# Designing a minibinder for a putative pre-16S rRNA nuclease

The target is a bacterial putative pre-16S rRNA nuclease.

Target sequence: MELLSTGNMENENRILALDIGEKRVGTAISDPLGYTAQPGPTLERKPEEQFWRKLEELLATWSVRCAVVGLPIGLGGQKTSPSYIAVMEFLRQAQQKWPEIEWKTWDERLTTTQAIQILSAAPGKKRRDKSLRDQIAAQLILDSYLRSPKGRSGV

Starting binder: MVELSEREKEIFRRRVEYLKSQPNFVKGYDIDSNVNAFIQMFLILRRIKPVSLKEFKKIYEEVV

Every structure and binding change here is a computed prediction, unconfirmed by measurement.

## The loop after the first helix

Q: Which direction is binding predicted to move with N24E, F25Y and I39T?

A: Upward. Loop residue Asn24 has no lasting contact, whereas Glu24 forms a salt bridge with target Arg14 and rests against Gln38 and Trp62. Tyr25 makes no steady contact, and Thr39, in the second helix, keeps isoleucine's contacts with target Ile118 and Ile136. The charge pair may help, though no replacement is tested alone. This candidate becomes the parent, the design that further replacements build on.

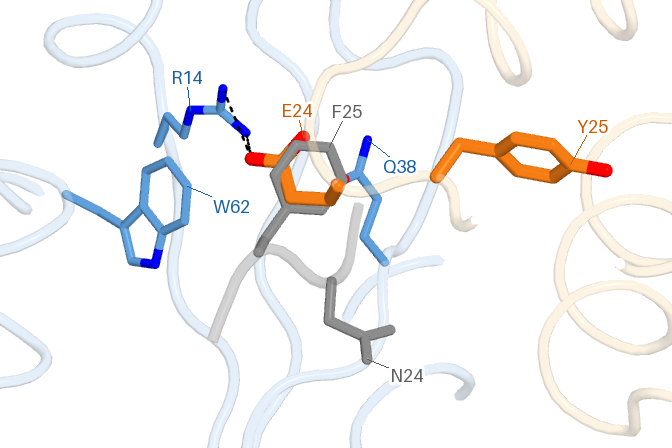
N24E and F25Y near target Arg14, Gln38 and Trp62, with old side chains gray, new ones orange and target residues blue. Throughout, dashed lines are the polar contacts of just the one model drawn; the discussion ignores those that don't recur across predictions.

Q: If you tried R15D, E24D and D32V, what outcome would you anticipate?

A: A steep predicted decline, with no reliable binding arrangement. In the parent, first-helix Arg15 lies against target Tyr35, and loop Asp32 grazes Pro123. Reversing one charge and removing another could matter, as could shortening Glu24's reach toward target Arg14. The parent stays.

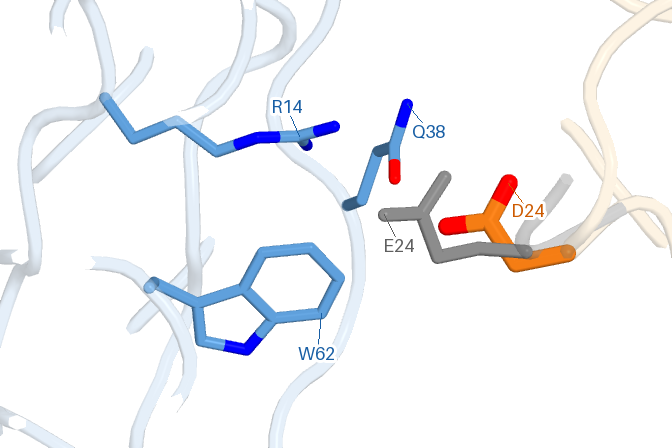
E24D overlaid on the parent's pose, near target Arg14, Gln38 and Trp62.

## The second helix and its neighbours

Q: Do L43N and R47H leave predicted binding intact?

A: No, they impair it severely, and the model cannot place the binder confidently. The parent's Leu43 lies against target Gln139 and Asp143, while Arg47 pairs with Asp143 and hydrogen-bonds to the Gly34 backbone. Asparagine offers less nonpolar surface, and short, mostly neutral histidine probably cannot replace that salt bridge.

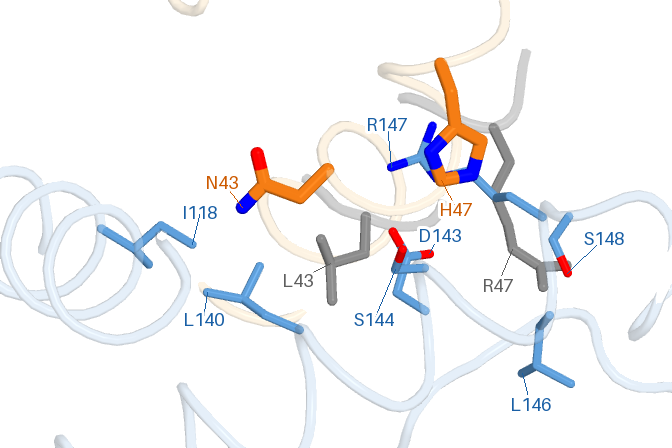
R47H and L43N overlaid on the parent's pose, near target Leu140, Asp143 and Arg147.

Q: Which way does modelled binding go with L19Y and Q40H?

A: Sharply downward, leaving no trustworthy pose. In the parent, first-helix Leu19 touches target Thr36, and Gln40 touches Pro39. Rigid rings may fit poorly here, although tyrosine at 19 and histidine at 40 cannot be judged separately.

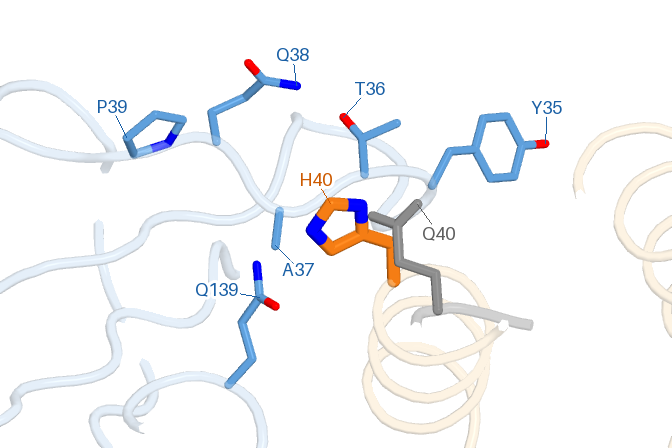
Q40H near target Thr36, Gln38 and Pro39.

Q: What would you expect from R46F with L53S?

A: A large predicted decline, without a dependable pose. Phenylalanine cannot reproduce Arg46's salt bridge to target Asp143. Small, polar serine would also give up much of third-helix Leu53's packing against target Gln117, Ile118 and Ala121. Either loss could be responsible.

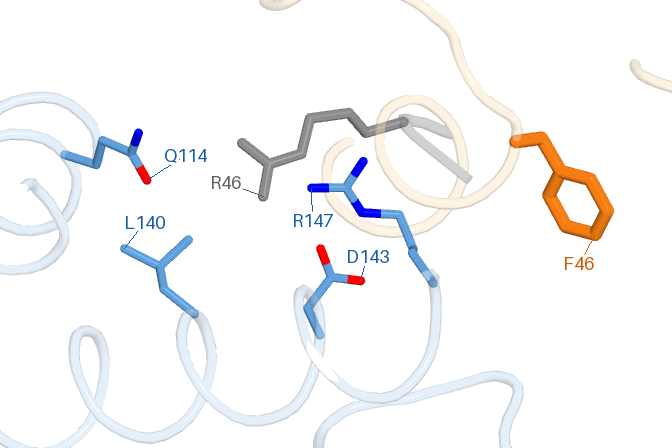
R46F overlaid on the parent's pose, near target Asp143 and Arg147.

Q: Does computed binding survive N36H, L43S and I44S?

A: No, it falls greatly, and the binder's placement becomes uncertain. The parent's Asn36, Leu43 and Ile44 meet target Pro39, Asp143 and Thr36, respectively. The serines strip nonpolar bulk from this face and may also loosen the helix.

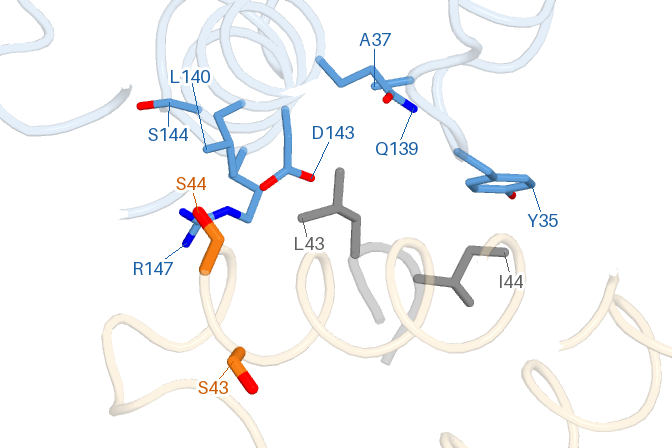
L43S and I44S overlaid on the parent's pose, near target Tyr35, Gln139 and Asp143.

Q: Where do Q40R, L43M and R47Y take predicted binding?

A: Far downward, with no convincing complex. Methionine keeps position 43 nonpolar, but tyrosine lacks Arg47's charge for pairing with target Asp143, and Arg40 brings a long, charged chain to the Pro39 contact. The lost charge pair is one plausible cause.

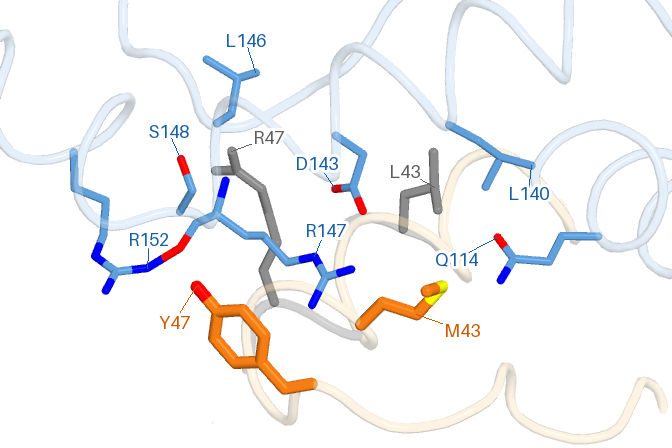
R47Y and L43M overlaid on the parent's pose, near target Leu140, Asp143 and Arg147.

Q: If you tried V35L and L43F, what would you anticipate?

A: Essentially no predicted change. Leu35 keeps valine's contacts with target Leu119 and Leu132, trading Ala122 for Ile136. Phe43 retains Gln139 and Asp143 and adds Leu140. Both sites seem to accept these larger hydrophobic groups, but the parent stays.

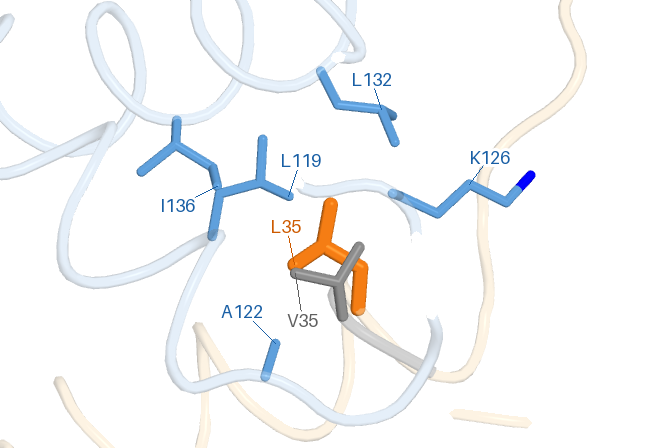
V35L among target Leu119, Ala122, Leu132 and Ile136.

Q: Do Q40Y, R46K and R47E leave modelled binding intact?

A: No, they impair it. Tyr40 still touches target Pro39, and Lys46 preserves the Asp143 salt bridge. Glu47 pairs with target Arg147 but loses arginine's links to Gly34, Tyr35, Leu146 and Asp143. The new charge pair apparently does not compensate, and the parent stays.

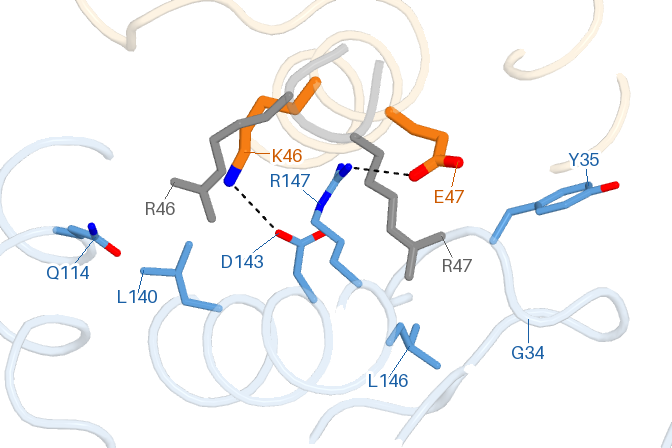
R47E and R46K near target Tyr35, Asp143 and Arg147.

## Around target Ile118

Q: Which direction does predicted binding move with L19H, T39I and Q40E?

A: Steeply downward. The binder shifts, His19 loses leucine's contact with target Thr36, and Glu40 leaves Pro39 to merely brush Thr36 and Gln38. Restored Ile39 touches target Ile136 but not Ile118. More polar residues at 19 and 40 may unsettle the fit, so this is no clean test of position 39.

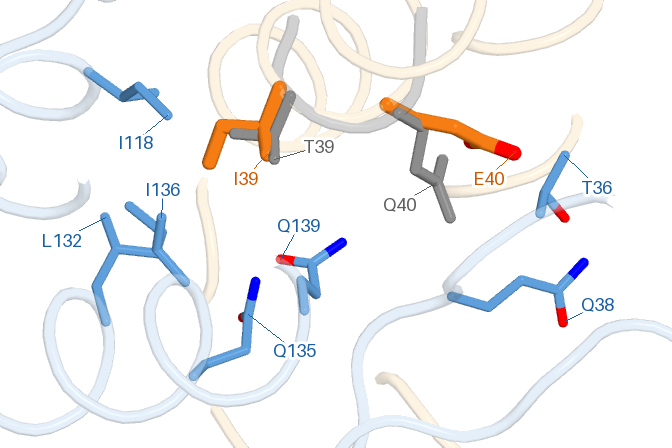
T39I and Q40E near target Thr36, Gln38, Ile118 and Ile136.

Q: What would you anticipate from F42Y and K57G?

A: A predicted improvement. Tyr42 lies against target Ile118 just as phenylalanine does, while third-helix Gly57 gives up lysine's hydrogen bond to the Ala121 backbone. Binder Tyr29 gains target Pro41, but other contacts vanish, leaving the benefit unexplained. This candidate becomes the parent.

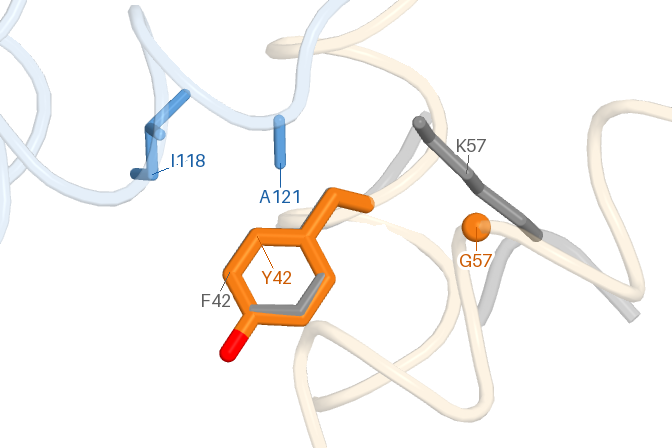
F42Y and K57G near target Ile118 and Ala121.

Q: Is computed binding preserved with K27H, D30N and F38P?

A: No, it suffers badly. Loop positions 27 and 30 have little contact before or after. Phe38, however, nestles against target Ile118, Ala121, Ala122 and Pro123, and proline holds none of them. Losing the ring, perhaps with distortion of the helix, is the likeliest explanation.

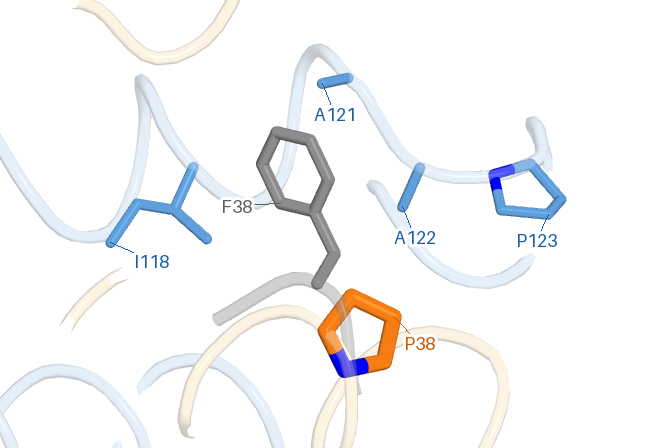
F38P beside target Ile118, Ala121, Ala122 and Pro123.

Q: Which way do F38Q, L43R and R46V send predicted binding?

A: Far downward, and no credible pose emerges. Polar glutamine replaces the ring on the target's Ile118 patch, and valine cannot pair with Asp143. Arg43 might offer that acid a partner, but evidently does not rescue the combination.

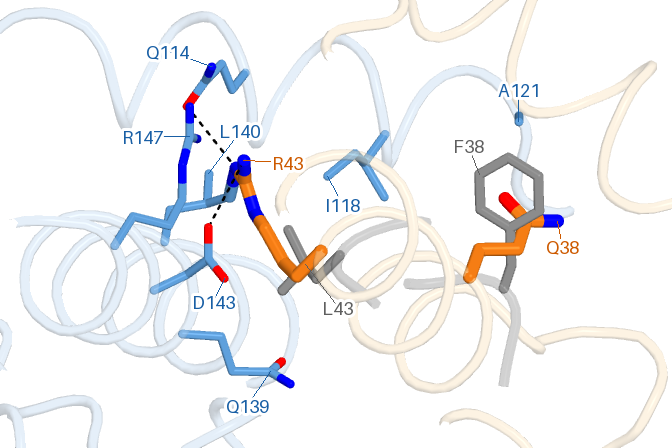
L43R and F38Q near target Ile118, Ala121 and Asp143.

## The first helix, the loops and nearby positions

Q: If you tried R15N, D30G and P50G, what would you expect?

A: A predicted improvement. Arg15 has no steady contact in this parent, whereas Asn15 hydrogen-bonds to the backbone of target Glu2 and Leu4. Binder Ile11 and Phe12 also gain contact with target Met1. In the loops, Gly30 makes a backbone hydrogen bond to target Gln135, which aspartate only grazes, and position 50 remains unengaged. Gripping the target's N-terminus may contribute, and all three replacements enter the parent.

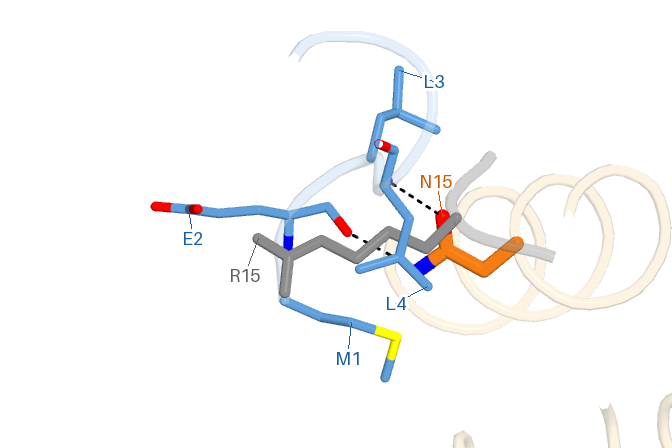
R15N near target Met1, Glu2, Leu3 and Leu4, with the old binder overlaid on the new pose.

Q: Do V26Y, M41V and L45I leave predicted binding intact?

A: No, they weaken it greatly. Loop Tyr26 loses valine's packing on target Trp62. In the second helix, Val41 loses a faint contact with target Met1, and Ile45 only skims it where leucine packs. Binder Phe12 loses Met1 too, suggesting that side-chain shape matters here as well as hydrophobicity. The parent stays.

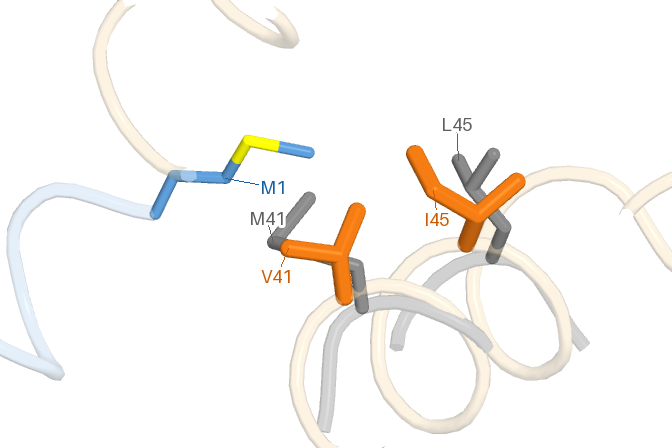
L45I and M41V near target Met1.

Q: Where does modelled binding go with R14N and I31E?

A: Sharply downward. Binder Arg14 rests on target Leu3 and loop Ile31 on Pro39, and neither replacement keeps a steady contact. Ile11 and Phe12 also release the target's N-terminus. Shorter asparagine and charged glutamate probably suit these nonpolar partners poorly. The parent stays.

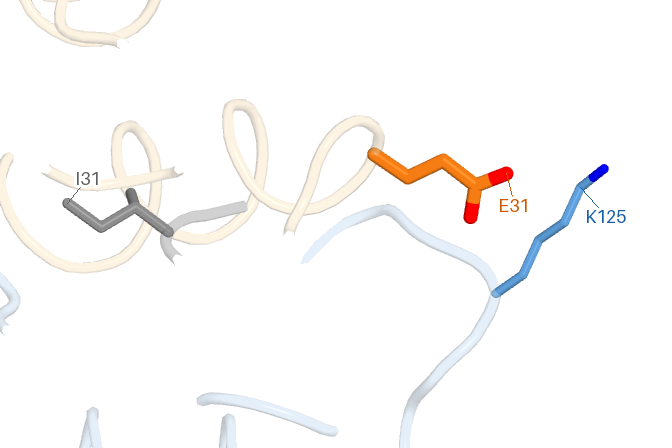
I31E near target Lys125, with the old binder overlaid on the new pose.

## What this target wants

The best design carries R15N, N24E, F25Y, D30G, I39T, F42Y, P50G and K57G. It has a confidently modelled interface and is predicted to bind far better than the starting binder.

Final sequence: MVELSEREKEIFRRNVEYLKSQPEYVKGYGIDSNVNAFTQMYLILRRIKGVSLKEFGKIYEEVV

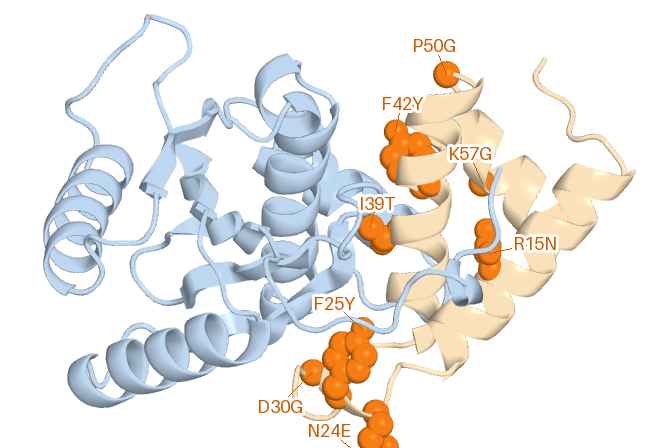
The final complex, with the target pale blue, the binder pale orange and side chains that differ from the start as orange spheres.

Because the replacements come in groups, lessons about single positions are inferences. The predictions favor aromatic rings at binder positions 38 and 42 and leucine at 53, all against target Ile118, with threonine fitting at 39. They favor arginines at 46 and 47 for target Asp143, beside leucine or phenylalanine at 43, and valine or leucine at 35.

Elsewhere, they favor Val26 against target Trp62, Ile31 against Pro39, and glycine at 30 near Gln135. The target's N-terminus appears to suit nonpolar Ile11, Phe12, Leu19 and Leu45, the long chain of Arg14, and hydrogen bonds from Asn15.

The predictions argue against removing the positive charge at 46 or 47, putting polar residues at 19, 31, 38, 43 or 53, and placing proline at 38.